User: The target is a bacterial NTP pyrophosphohydrolase.

Target sequence: MLPKLQFTLCFLTRGDDVLMLHRNRPPNAGLWNGIGGHWEEDESALQGVLREIEEETGYHLEKAFFCGILTWEGFEIPAGGLVLFTAQAPEGEPQGCSEGKLAWKPKEWLFHSPEVVSNIHVFAPYILNGSNPLHFHFIYEAGKILAYKISPVPAELRL

Starting binder sequence: EVKKLIRRVERRIARAKRRLEAEDSPRNRERLESLERILKKVREWEDEDGGVIIVDPEDEDDQ

Reply: All structures and binding changes here are computed predictions, and none is confirmed by measurement.

User: On the binder's strand, I53 lies against target Y148 and shares a backbone hydrogen bond with it. Indicate whether I53E raises, lowers or preserves binding.

Reply: It is predicted to preserve it. E53 keeps both interactions, probably because the bond needs only backbone and glutamate's methylenes can still rest against the ring. The starting design remains the baseline.

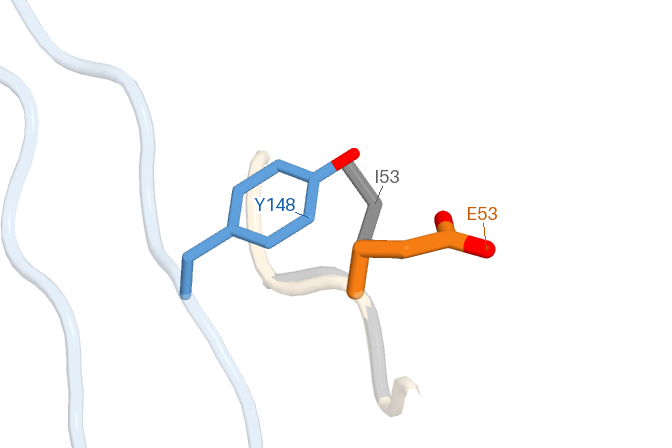
I53E beside target Y148, with the old side chain gray, the new one orange and target residues blue. Here and below, any dashes link polar atoms that lie close in one sampled model; some don't hold up in repeat predictions, and the text doesn't count them.

User: R31, in the binder's second helix, forms a salt bridge with target E141. Does binding get worse or better with R31Q?

Reply: Most likely neither, by prediction. Q31 has no lasting contact, while binder R8 now touches target L146. The bridge seems dispensable, perhaps because binder R12 also pairs with E141. The baseline stays.

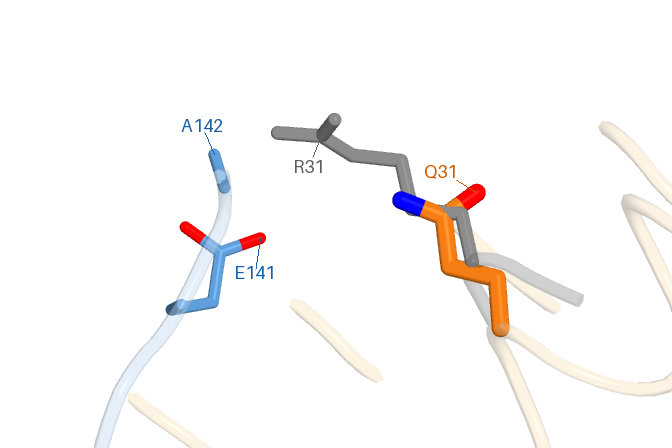
R31Q with target E141 and A142.

User: R12, in the first helix, rests against target E141 as well as pairing with its charge. With R12K, would the complex be more or less stable?

Reply: About equally stable in the model, so the change is not kept. K12 makes the same contacts, suggesting that either long, positive side chain suits this glutamate.

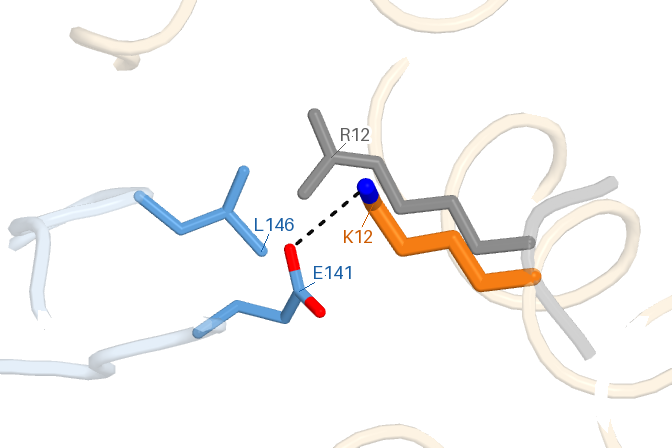
R12K with target E141 and L146.

User: Characterise the effect of R31M with I53E, replacing the arginine that bridges to target E141 and the isoleucine against target Y148.

Reply: Neutral: predicted binding is essentially unaltered, and the baseline stands. M31 touches target E76, and E53 retains the Y148 interactions. Binder R8 picks up a salt bridge to E141, which may compensate, while binder L35 loses contact with that residue.

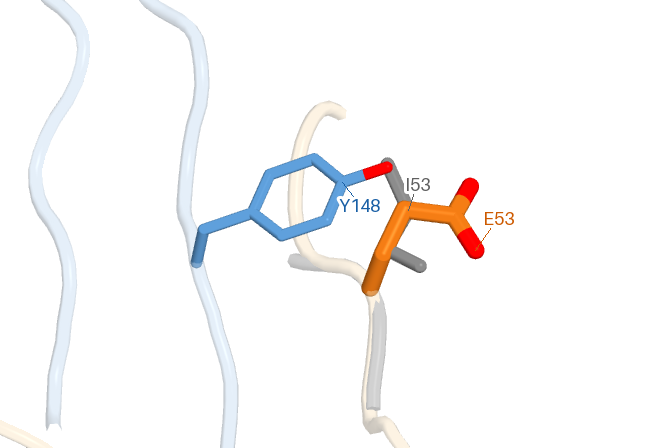
I53E with target Y148.

User: I38, in the second helix, sits against target I139 and E141, while the binder's terminal Q63 has no regular partner. Should I38V with Q63M be avoided?

Reply: Not necessarily; the pair is predicted to be neutral and is not adopted. V38 touches target E73 and I139, and M63 stays unengaged. Binder V42 also reaches I139, possibly making up for the smaller side chain.

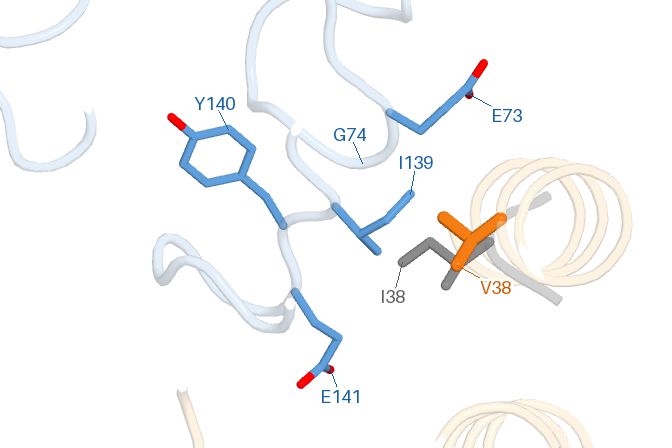
I38V with target E73, G74, I139, Y140 and E141.

User: Does I38R with V52L enhance binding? I38 contacts target I139 and E141, and V52, on the binder's strand, contacts target K149.

Reply: No, it reduces predicted binding, so the baseline holds. The binder shifts, with R38 touching target F75 and forming salt bridges to E76 and E141, and L52 meeting A147. Binder R31 and L35 lose E141. Trading nonpolar contact with I139 for charge pairs may be the cost, though this variant cannot separate the changes.

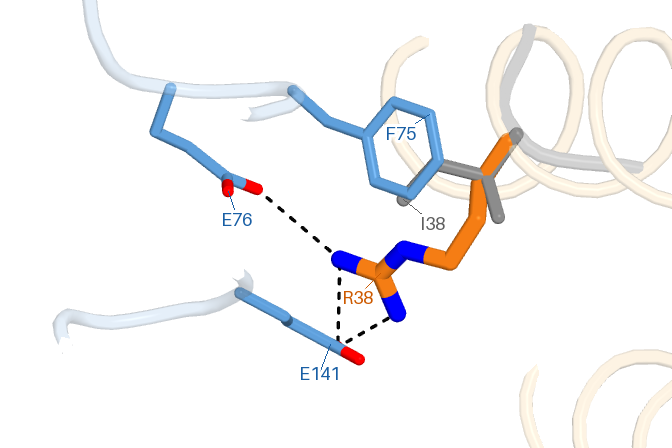
I38R with target F75, E76 and E141, the old binder overlaid on the new pose.

User: On the strand, I54 only grazes target L146 and A147. V55 lies against target I145 and Y148 and has a backbone hydrogen bond to L146. Do I54K and V55M together raise, lower or preserve binding?

Reply: They raise it in the prediction, and this becomes the baseline. K54 rests on Y148 and bonds to its backbone, the role I53 has in the starting design, while M55 touches A147. The strand appears to slide by one residue. Binder R27 and R31 also reach target F75, and R27 pairs with E76. The new alignment may fit better, but neither change can be credited alone.

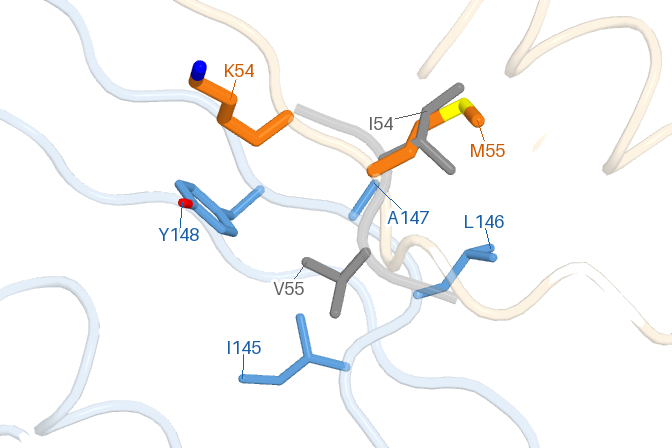
V55M and I54K with target I145, L146, A147 and Y148.

User: K54 now has both side-chain contact and a backbone bond with target Y148. Is binding worse or better with K54Y?

Reply: Better, the model suggests, making this the new baseline. Y54 keeps those interactions and extends to target I150. An aromatic ring probably covers this nonpolar surface better than lysine does. The gain comes despite binder R27 and R31 losing their contacts around target F75.

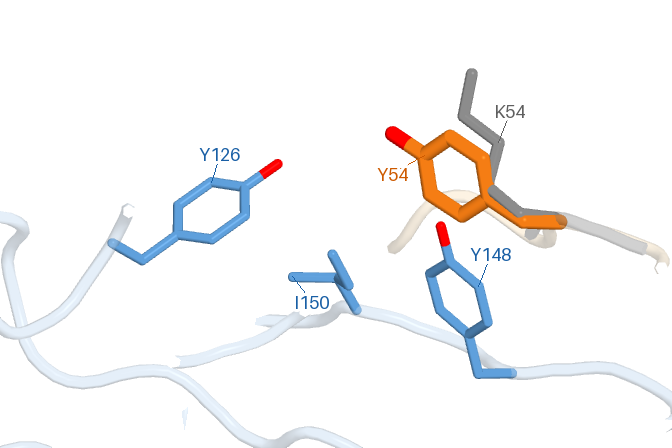
K54Y with target Y126, Y148 and I150.

User: E44, in the second helix, just brushes target M1. If E44F went in, would the complex be more or less stable?

Reply: Far less stable, as computed, and it is dropped. F44 finds no steady partner, binder W45 loses target Y148, and binder I38 loses E141, although the contacts around F75 return. An exposed ring replacing a helix-friendly charged residue could be unfavourable, but the contacts do not clearly explain so large a decline.

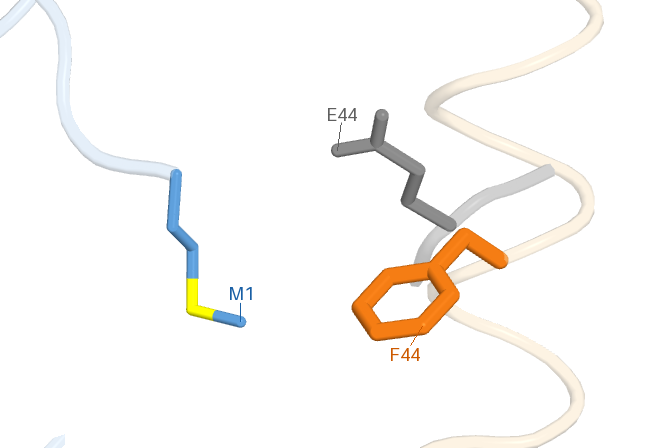
E44F with target M1.

User: S34, in the second helix, has no consistent target contact. Y54 lies on target Y148 and I150 and bonds to the Y148 backbone. What is the effect of S34A with Y54P?

Reply: Very unfavourable: predicted binding suffers greatly, and the baseline is unchanged. The model cannot place the binder reliably, so new contacts cannot be read. Proline is the likelier cause, since it removes the ring and lacks the backbone NH used in strand pairing, but S34A is not tested alone.

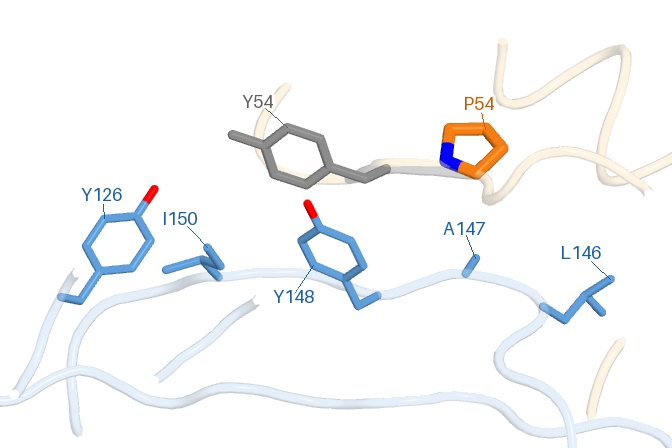
Y54P with target Y126, L146, A147, Y148 and I150.

User: D56, in the loop after the strand, touches target L146 and hydrogen-bonds to its backbone. Should D56G be avoided?

Reply: No, it boosts predicted binding and joins the baseline. G56 keeps the backbone bond without a side chain. Binder R27 and E30 settle against target F75, and R27 pairs with E76, while binder D59 loses its salt bridge to target K144. Glycine may ease the turn out of the strand, or help by removing a charge beside nonpolar L146.

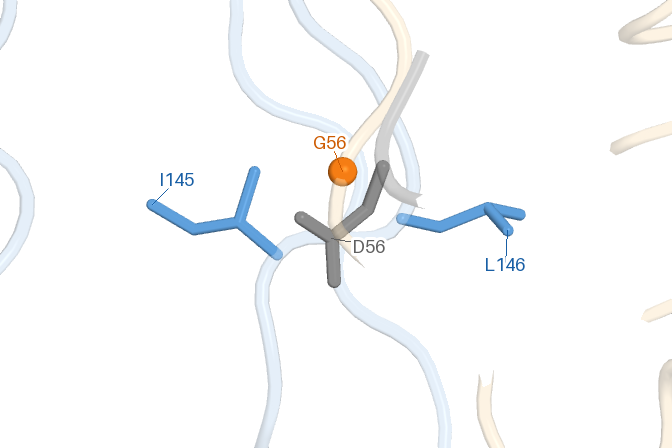
D56G with target I145 and L146.

User: In this baseline, R12 forms a salt bridge with target E141, and V52 has a backbone bond to target I150. Does R12L with V52Q enhance binding?

Reply: No, binding is expected to fall, and the pair is set aside. L12 touches target L146 in place of the bridge, and binder I38 loses L146. Q52 keeps the backbone bond. The missing positive charge is a plausible cause, given that lysine is tolerated at 12.

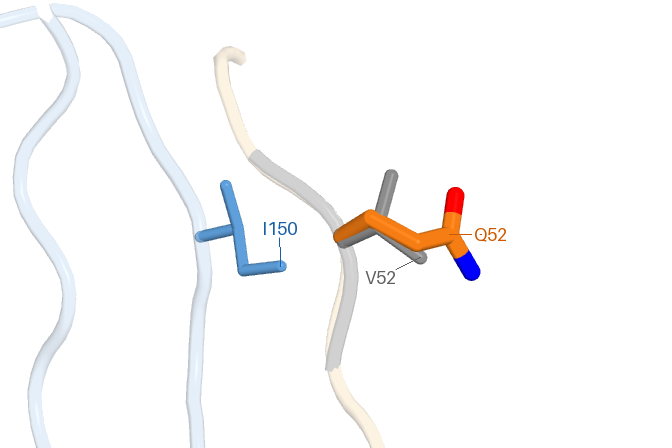
V52Q with target I150.

User: S34 now touches target F75 and hydrogen-bonds to its backbone. G51, just before the strand, skims target K149 through P152. Indicate whether S34Y with G51D raises, lowers or preserves binding.

Reply: It lowers predicted binding, so the baseline stays. Y34 lies on target G74 and bonds to the backbone of E73 and Y140, while D51 gains a backbone bond to I150. Binder R27 and E30 lose their hold around F75. Tyrosine may crowd that loop, or aspartate may strain the binder's turn; either change could be responsible.

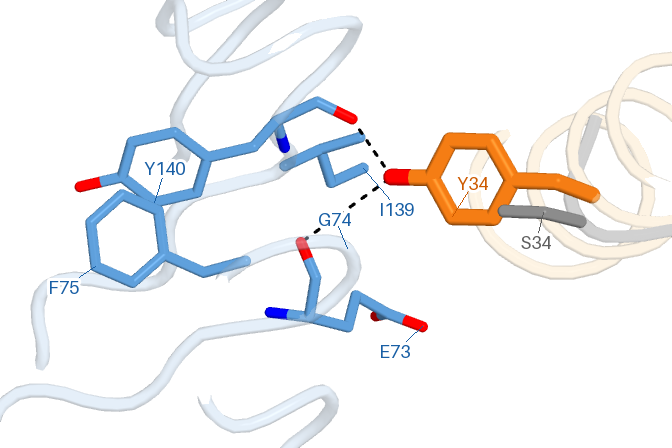
S34Y with target E73, G74, F75, I139 and Y140.

User: V52 meets target I150 through a backbone bond. Does binding get worse or better with V52Q alone?

Reply: Most likely neither, according to the model, and it is not carried forward. Q52 makes the same bond, so the side chain seems to matter little. That points to R12L as the source of the loss when the two are combined.

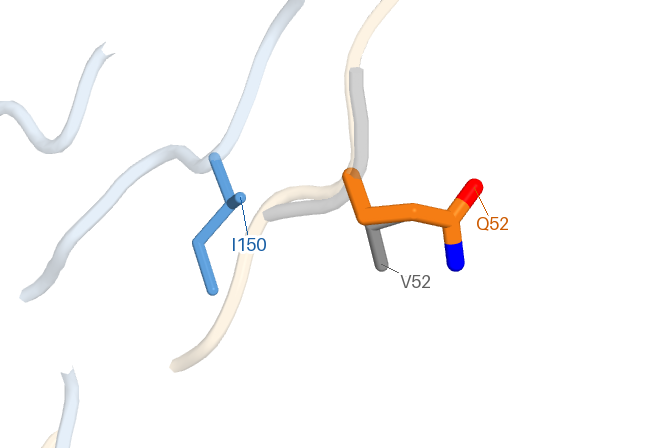
V52Q with target I150.

User: G51 has only glancing contact with target K149 through P152. With G51D alone, would the complex be more or less stable?

Reply: Much less stable in the prediction, so glycine stays. D51 bonds to the I150 backbone, but the binder shifts: its R27 and E30 leave target F75, and its L35 moves from E141 to F75. The turn may need a backbone shape that glycine adopts easily. The milder loss alongside S34Y suggests that G51D is the harmful member of that pair.

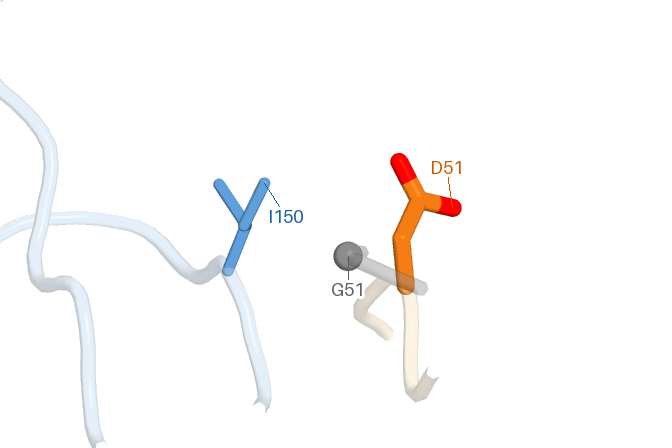
G51D with target I150, the old binder overlaid on the new pose.

User: Characterise the effect of V52L, at the residue whose backbone pairs with target I150.

Reply: Neutral: computed binding is about the same, and the baseline is retained. L52 preserves the bond, as glutamine does. This hints that I38R drives the loss in their combined variant, although that comparison uses a different baseline.

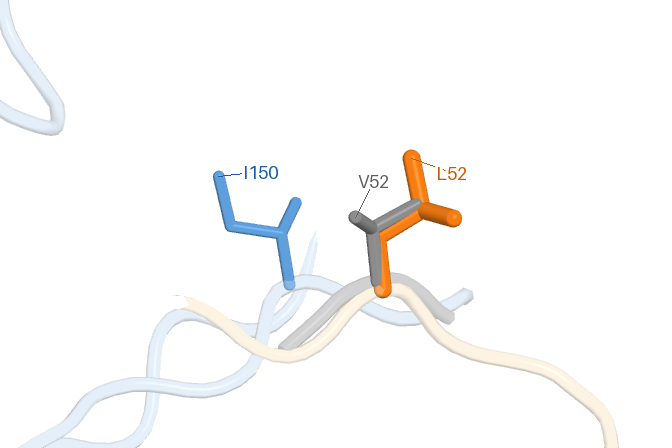
V52L with target I150.

User: Which design is best overall?

Reply: The one carrying I54Y, V55M and D56G, which is predicted to bind far better than the starting design, with a confidently modelled interface.

Final binder sequence: EVKKLIRRVERRIARAKRRLEAEDSPRNRERLESLERILKKVREWEDEDGGVIYMGPEDEDDQ

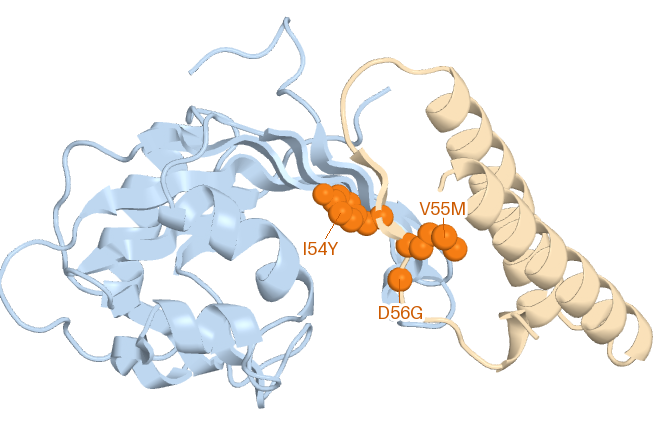
The whole final complex, with the target pale blue, the binder pale orange and side chains that differ from the start as orange spheres.

User: What does this target want from a binder?

Reply: The predictions favour a strand paired with the target's own, with binder V52, Y54 and G56 bonding to the backbone of target I150, Y148 and L146. Position 54 does best with an aromatic ring over Y148 and I150, while 52 accepts valine, leucine or glutamine. Glycine is preferred at both flanks, 51 and 56.

The helices supply nonpolar cover, with binder W45 on target H137, I139, Y148 and K149, I38 on I139 and L146, and L5 on L146 and A147. Of these, only 38 is varied, and it appears to suit a branched nonpolar residue. A positive side chain at binder 12 is favoured opposite target E141, whereas R31 is replaceable in the starting design. Binder R27, K41 and E48 pair with target E76, E73 and K149, and the second helix leans on F75, though the value of these contacts is not isolated.

The predictions argue against phenylalanine at binder 44 and aspartate at 51 and, less directly, against proline at 54, leucine at 12 and arginine at 38. New hydrogen bonds or salt bridges do not improve predicted binding in the variants where the binder's pose shifts.